A protein surface that mixes acidic and basic side chains with small alanines and glycines poses a double problem for a binder. Charged groups need suitable partners if they are to give up their water, while the small residues offer little to grip and leave stretches of polar backbone exposed. The target here was such a protein, a ModE family transcriptional regulator from Piscirickettsiaceae, or possibly one domain of it. The binder was a nanobody of 112 residues.

Target sequence: MTLLADKTAALGASQAAELAEQDKIPGGAYSDWLHARLWIKGKNRSFIGIGRVELLENIARYGSMNQAAKEMGMSYKKAWKLVDELNEIYEQPLVAKAQGGKSGGGSVLTPKGEALVALFRQLEQGLSDHLQQASQQIEAFNQQ

Starting nanobody: EVQLVESGGGLVQAGGSLRLSCVASGITFFNHQMAWYRQPPGNERDWVATIFRDLTAYADSVKGRFTVSRDNAKNTLYLQMNSLEPEDTATYYCWDPLNRIWGQGTLVTVSS

Co-folded model of the target and the binder:
Amino acid sequence: MTLLADKTAALGASQAAELAEQDKIPGGAYSDWLHARLWIKGKNRSFIGIGRVELLENIARYGSMNQAAKEMGMSYKKAWKLVDELNEIYEQPLVAKAQGGKSGGGSVLTPKGEALVALFRQLEQGLSDHLQQASQQIEAFNQQ
Amino acid sequence: EVQLVESGGGLVQAGGSLRLSCVASGITFFNHQMAWYRQPPGNERDWVATIFRDLTAYADSVKGRFTVSRDNAKNTLYLQMNSLEPEDTATYYCWDPLNRIWGQGTLVTVSS
């Protein structure tokens, strides 16, 4: 009883530490020894990283810029600024108002927006596969 | 795991109609943006329509002729195609952009 509660508290503390690490270190760990972050460089010196991709995904998930921003803990104006910057980088809209909707407040990804998300996630998966294998080399180096 | 299976394609005369279906299967069904694409023979895939709940968007080439809809109880997307033209001949795919899953496609051939 008490020992089980102590282990549960330790697991809760470990979960809190993991969440804090996610907030502090952008990108992801591919092993105990290897971390990486992926960006796509835009023409105007902007970088398209996981944050903008997640915003687009949440717009596609919720149909709403406001709800996507709320889900990510950012203001509506910041979300709009990030989308406007993407539209400028690619010189076409990545997010559009949905036609035929009841209110005109709905948002969907354009074909270009869908393509950017798909491209980033495809590249991210390829990088992850490679770096997981490469982590064995770092482990070997560390043991020598 | 989500799988998408299109059906309803076939041969139809110009001016005719077809209704395509895309059945989603798997434990996780996402209530999020879905799309229809088509690939004319020898060409790349072109966007046709997007749906999220009752919000829709259409390519200019199909506006007024095609209607996308969704039946959540059947976990199915539909594409109603009216006033078909020979240029509509293509393999039609449904697309889930968040899970990055294409269906296998269903062929539509519009004659004459």

Residues are numbered sequentially along each chain, without an antibody numbering scheme. All structures and binding effects were computed, not measured, and may be mistaken. Each round tested a mutation on the incumbent, the best design up to that point. The starting nanobody could not be placed reliably on the target, so none of its residues could be assigned a contact.

Round 1 changed H to A at position 32, in the nanobody's CDR1, removing an imidazole ring with no known partner. The variant underperformed in silico and was discarded. It too lacked a reliable pose, so the value of the ring could only be guessed at.

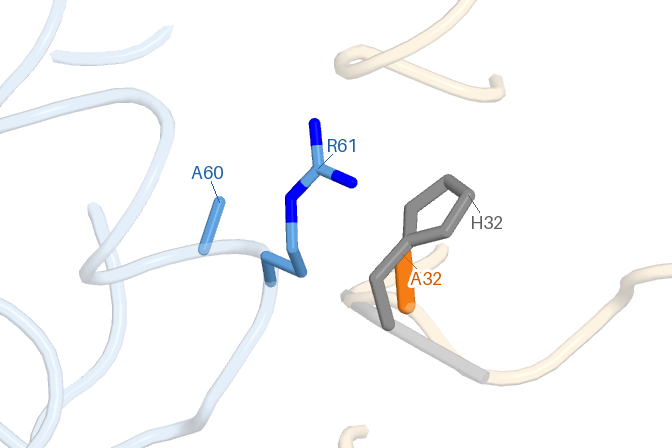
H to A at position 32 near target A60 and R61, with the old side chain gray, the new one orange and target residues blue, as in all the close-ups. The close-ups each come from a single predicted structure, whose polar contacts are dashed; the discussion ignores those that don't recur across predictions.

Round 2 took away an acidic side chain in CDR2, changing D to G at position 54. The modelled interaction got weaker, and the placement remained uncertain. Glycine makes a backbone more flexible, which may have been a cost in this loop.

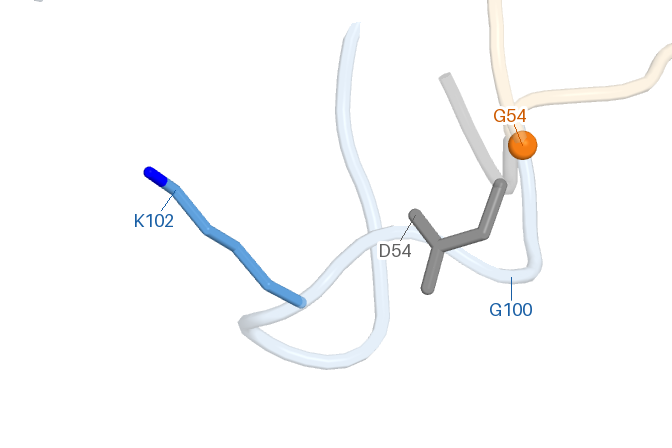
D to G at position 54, with target G100 and K102.

In round 3, N to Y at position 31 put a large aromatic ring in place of a small CDR1 amide. This was computed to be unfavorable. No dependable pose emerged to show why.

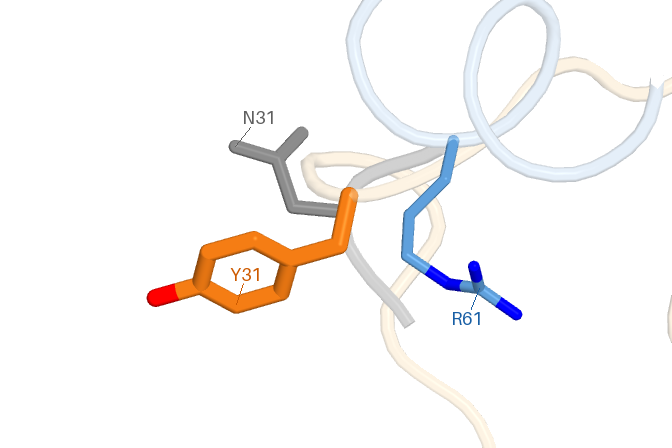
N to Y at position 31, with target R61.

Round 4 returned to the CDR2 aspartate with D to L at position 54, exchanging charge for a hydrophobic group of similar shape. The variant performed about as well as the incumbent in silico, still without a settled pose, and was not kept. Taken with the glycine result, this suggested that having a side chain here mattered more than having a negative charge.

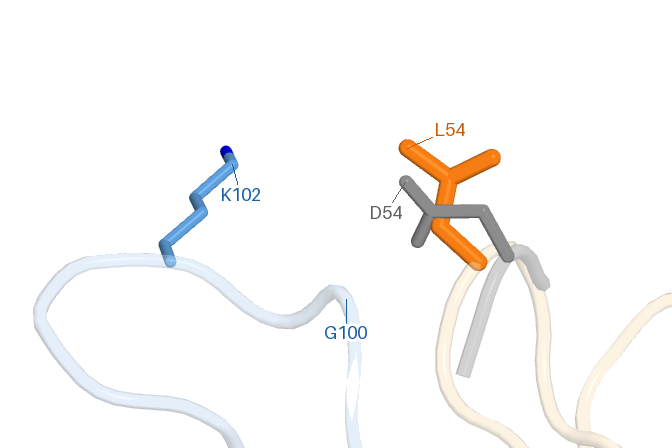
D to L at position 54, with target G100 and K102.

Round 5 introduced a long, positive side chain farther along CDR2, through T to R at position 56. The mutation was expected to hurt binding. Threonine suits an extended backbone and arginine may have supported it less well, but the complex was too uncertain to tell.

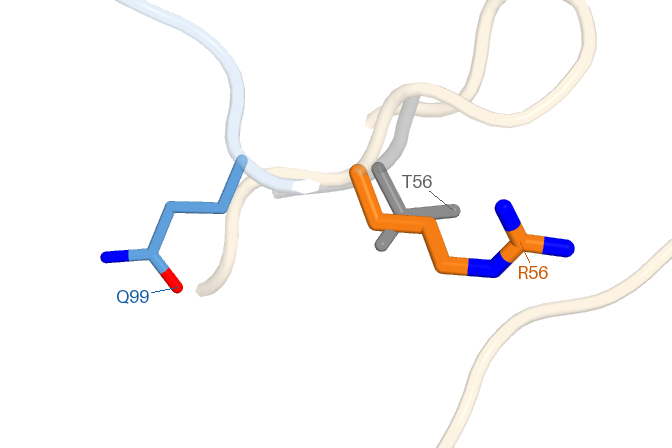
T to R at position 56, with target Q99.

Round 6 tried an acid in CDR1, H to E at position 32. The modelled interaction weakened, and the nanobody again found no definite position. A carboxylate was apparently no better a substitute for the ring than a methyl group.

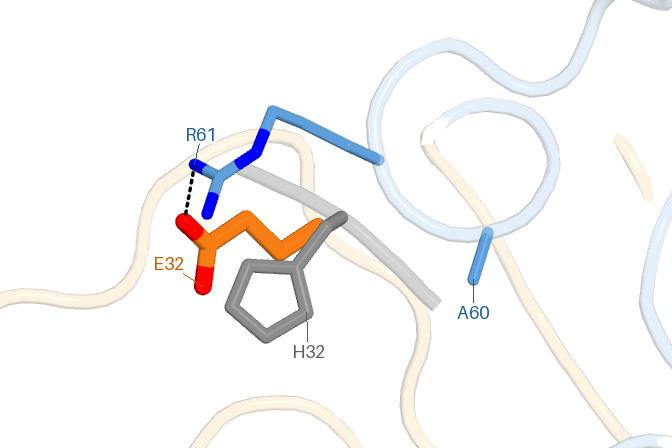
H to E at position 32, with target A60 and R61.

The mutation in round 7, L to F at position 55, kept a CDR2 residue hydrophobic but made it larger and flatter. It underperformed in silico. With neither design reliably docked, the loss could not be traced to any contact.

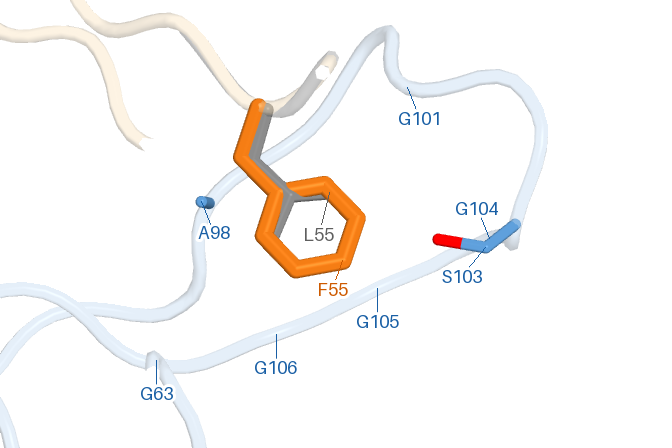
L to F at position 55, with target G63, A98, G101 and S103 through G106.

Round 8 changed Q to G at position 33, stripping from CDR1 an amide that could both donate and accept hydrogen bonds. The result was computed to be unfavorable. The pose stayed unresolved, leaving lost polar chemistry and a looser backbone as equally possible causes.

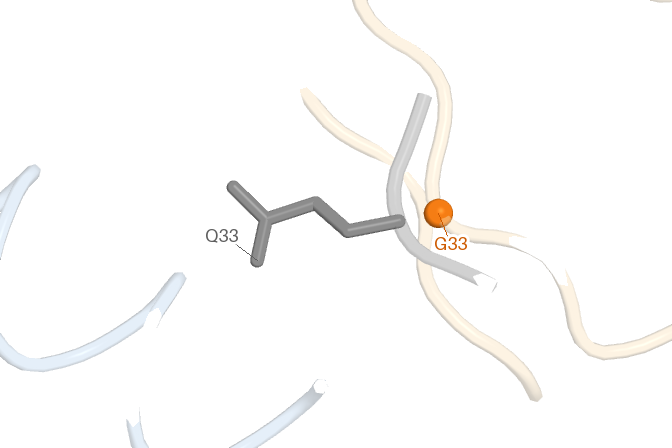
Q to G at position 33, with the old binder overlaid on the new pose and no target residue near enough to draw.

Round 9 tested a positive charge in CDR1, H to R at position 32. This variant also underperformed in silico and had no trustworthy pose. Small, acidic and basic replacements had now all fallen short of histidine, and the starting nanobody remained the incumbent.

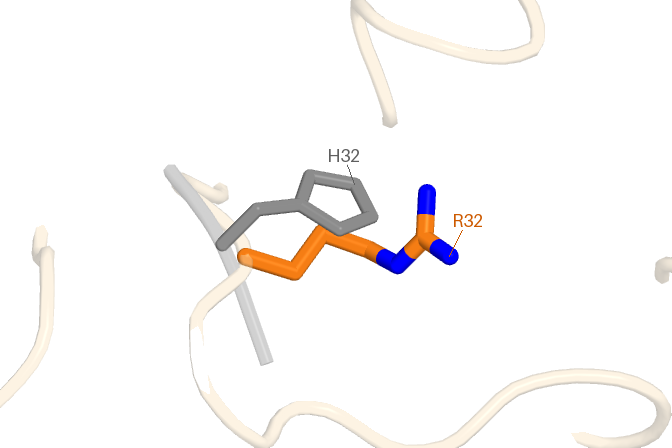
H to R at position 32, with the old binder overlaid on the new pose and no target residue near enough to draw.

Round 10 changed F to D at position 29, replacing a hydrophobic CDR1 ring, which had no assignable contact, with a short acid. The modelled interaction got stronger, and the variant became the incumbent. The nanobody now had a pose clear enough to read, yet D29 made no persistent contact with the target. The benefit was therefore probably indirect. Removing the ring may have changed the shape of CDR1 or discouraged competing orientations, though the contacts did not establish either.

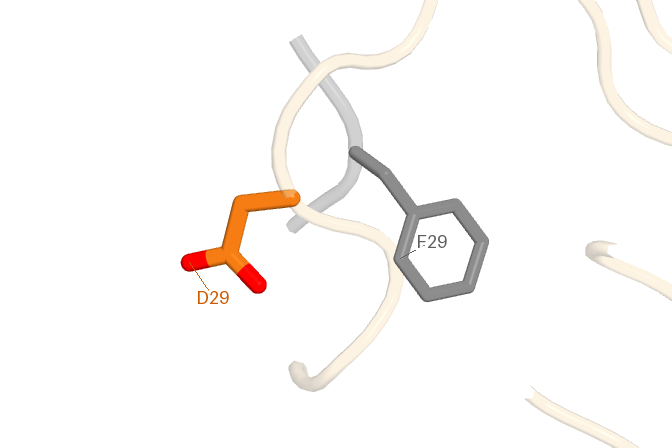
F to D at position 29, with no target residue near enough to draw.

Round 11, built on the D29 design, changed H to V at position 32. In the incumbent, the histidine lay against target R61. The variant underperformed by a wide margin in silico, and the defined pose disappeared. A flat imidazole can rest along an arginine side chain in a way that short, branched valine cannot. A need for that shape would also fit the earlier results with alanine, glutamate and arginine.

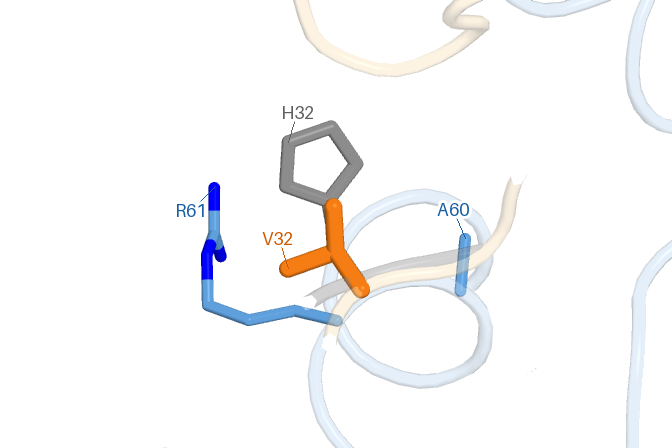
H to V at position 32, with target A60 and R61.

Round 12 shortened a CDR2 side chain by one carbon, L to V at position 55. The leucine had nestled against target A98 and G106. The modelled interaction became much weaker, with no reliable placement left. Such small target residues do not reach out toward a binder, so the binder must supply the reach. Valine was probably too short, and the earlier phenylalanine perhaps too broad and rigid.

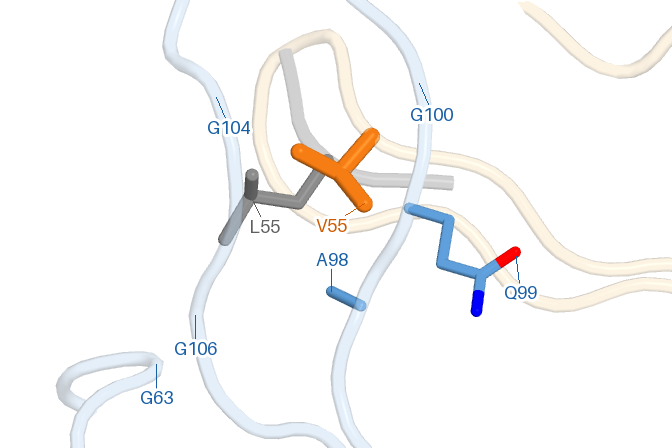
L to V at position 55, with target G63, A98, Q99, G100, G104 and G106.

Round 13 changed Q to R at position 33. The glutamine was hydrogen-bonded to target E114 and to the backbone of target L109, and it fitted against target A60, V108 and L109. Its own backbone was hydrogen-bonded to that of A60. The mutation was computed to be strongly unfavorable, and the complex lost its definition. Although arginine can pair with a glutamate, it is longer than glutamine and its side chain cannot accept hydrogen bonds. This spot seemed to need a neutral amide of just the right length, which the earlier glycine had also lacked.

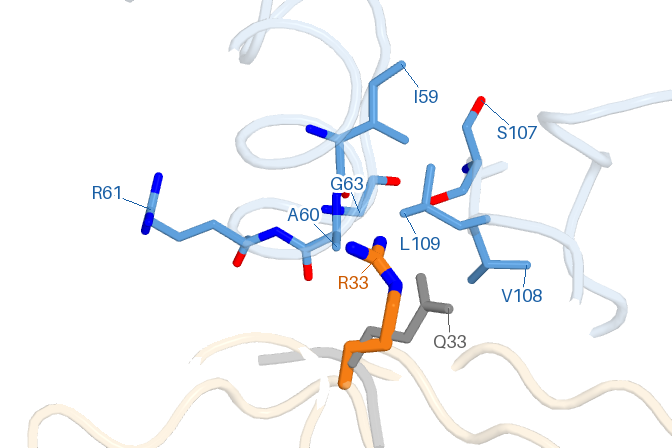
Q to R at position 33, with the variant overlaid on the earlier design's pose beside target I59, A60, R61, G63, S107, V108 and L109.

Round 14 moved to CDR3 with L to R at position 98. The leucine had rested on target E57, A60 and R61, along one face of a helix. The change was expected to hurt binding severely, and the variant could no longer be positioned with confidence. Leucine had probably been covering the alanine and the hydrocarbon stems of its charged neighbors. Arginine would have disturbed that fit and brought a positive charge close to R61.

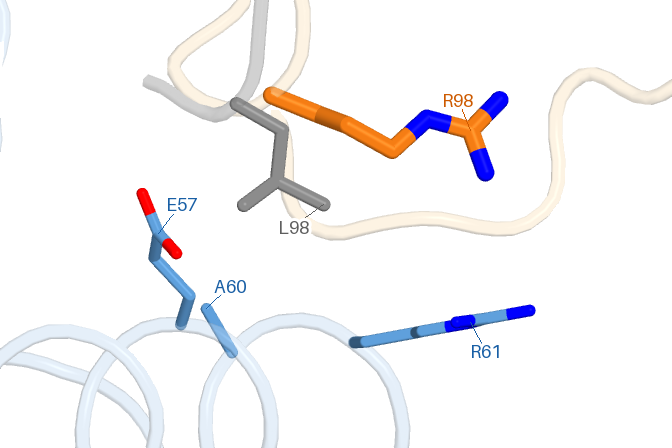
L to R at position 98, with target E57, A60 and R61.

Round 15 changed W to R at position 95, at the base of CDR3. The tryptophan had been hydrogen-bonded to target E114 and in contact with target A118. The variant outperformed the incumbent in silico and replaced it. R95 only grazed those residues, so a direct pairing with E114 did not explain the gain. Elsewhere, nanobody R100 formed a salt bridge with target E57, while nanobody L98 lost touch with target A60. Removing the rigid indole may have let CDR3 settle differently against the helices.

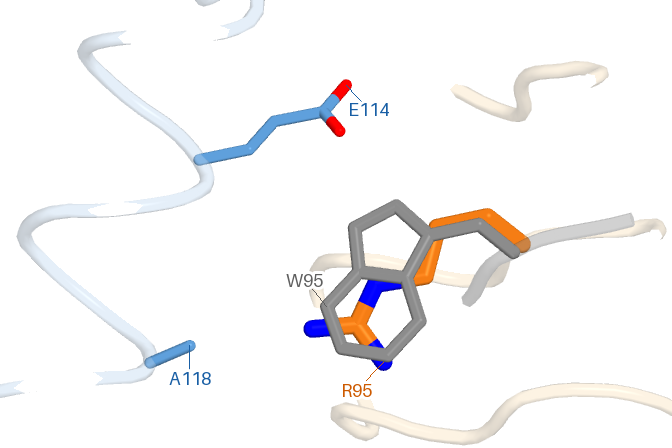
W to R at position 95, with target E114 and A118.

Round 16 started from the design carrying D29 and R95 and changed F to N at position 52, in CDR2. The phenylalanine had leaned on target Y62 and G63. The modelled interaction became much stronger, and this variant took over as the incumbent. N52 kept the contact with G63 and made a hydrogen bond to the backbone of target A60. Its neighbor on the nanobody, R53, now lay against target Y62 and hydrogen-bonded to the backbone of target R61, while framework Y37 gained contact with target P111.

The likely reason lay in the target's secondary structure. A60 and R61 sit near the end of a helix, where backbone carbonyls lack their usual helical partners. A phenyl ring can cover such groups but cannot donate a hydrogen bond to them. The smaller asparagine could, and it probably also made room for the surrounding residues to seat more closely.

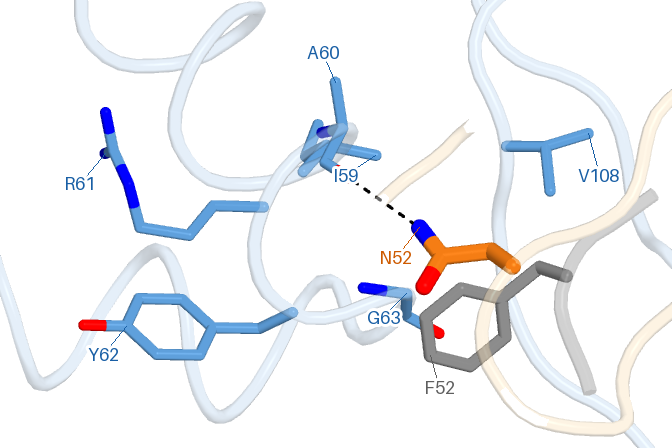
F to N at position 52, with target I59, A60, R61, Y62, G63 and V108.

Round 17 changed R to Q at position 100, in CDR3. Besides its salt bridge with target E57, the arginine had lain against target A118 and R121, uncomfortably near the positive charge of the latter. The mutation was computed to be roughly neutral, and the incumbent stayed. Q100 kept only the contact with A118. Losing an attraction and a repulsion together may have left the balance unchanged, which also cautioned against crediting the gain in round 15 to that salt bridge alone.

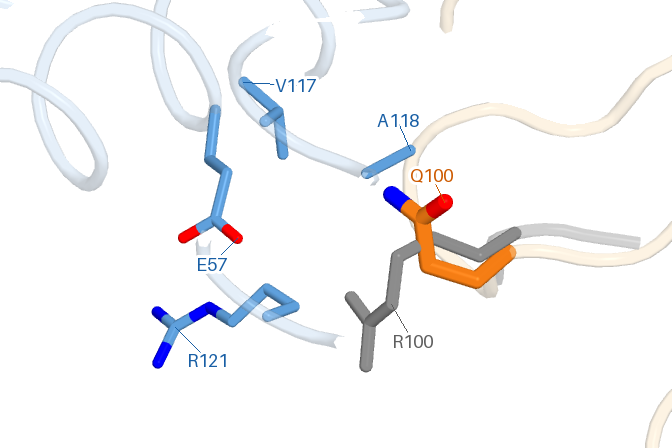
R to Q at position 100, with target E57, V117, A118 and R121.

The best design overall was the one from round 16, carrying F to D at position 29, F to N at position 52 and W to R at position 95. It far outperformed the starting nanobody in silico, and its interface was predicted with confidence.

Final nanobody: EVQLVESGGGLVQAGGSLRLSCVASGITDFNHQMAWYRQPPGNERDWVATINRDLTAYADSVKGRFTVSRDNAKNTLYLQMNSLEPEDTATYYCRDPLNRIWGQGTLVTVSS

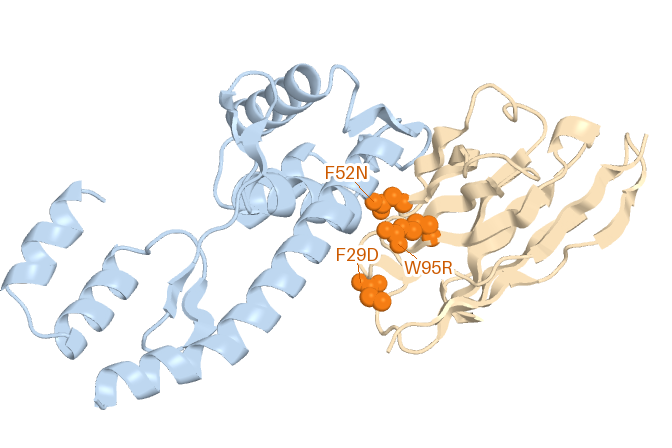
The whole final complex, with the target pale blue, the nanobody pale orange and the side chains that differ from the start as orange spheres.

For this target, the predictions favored a binder that met the helix end around target A60 and R61 with compact polar groups and well-fitted packing. The core was nanobody Q33, an amide linking that helix to target L109 and E114, together with N52 and R53, which bonded to the target's backbone. Beside them, the models preferred a histidine ring at binder position 32 against target R61, a leucine at 98 over target E57, A60 and R61, and a leucine at 55 against target G63, G100, G105 and G106. Supporting contacts came from nanobody Y37 and W47 on target P111, Y37 and P97 on target E114, T50 on target V108, and T56 pairing its backbone with that of target Q99. Of these supporting residues, only T56 was varied.

The predictions disfavored keeping the large aromatics at binder positions 29, 52 and 95, adding one at 31 or 55, shortening the side chains at 32, 33 or 55, and placing glycine at 54. They also disfavored arginine at 32, 33, 56 and 98, whereas position 100 accepted either arginine or glutamine. A nearby acid on the target was not enough to justify a positive charge. What the models rewarded most was a side chain of the right size with hydrogen-bonding groups matched to the target's exposed backbone.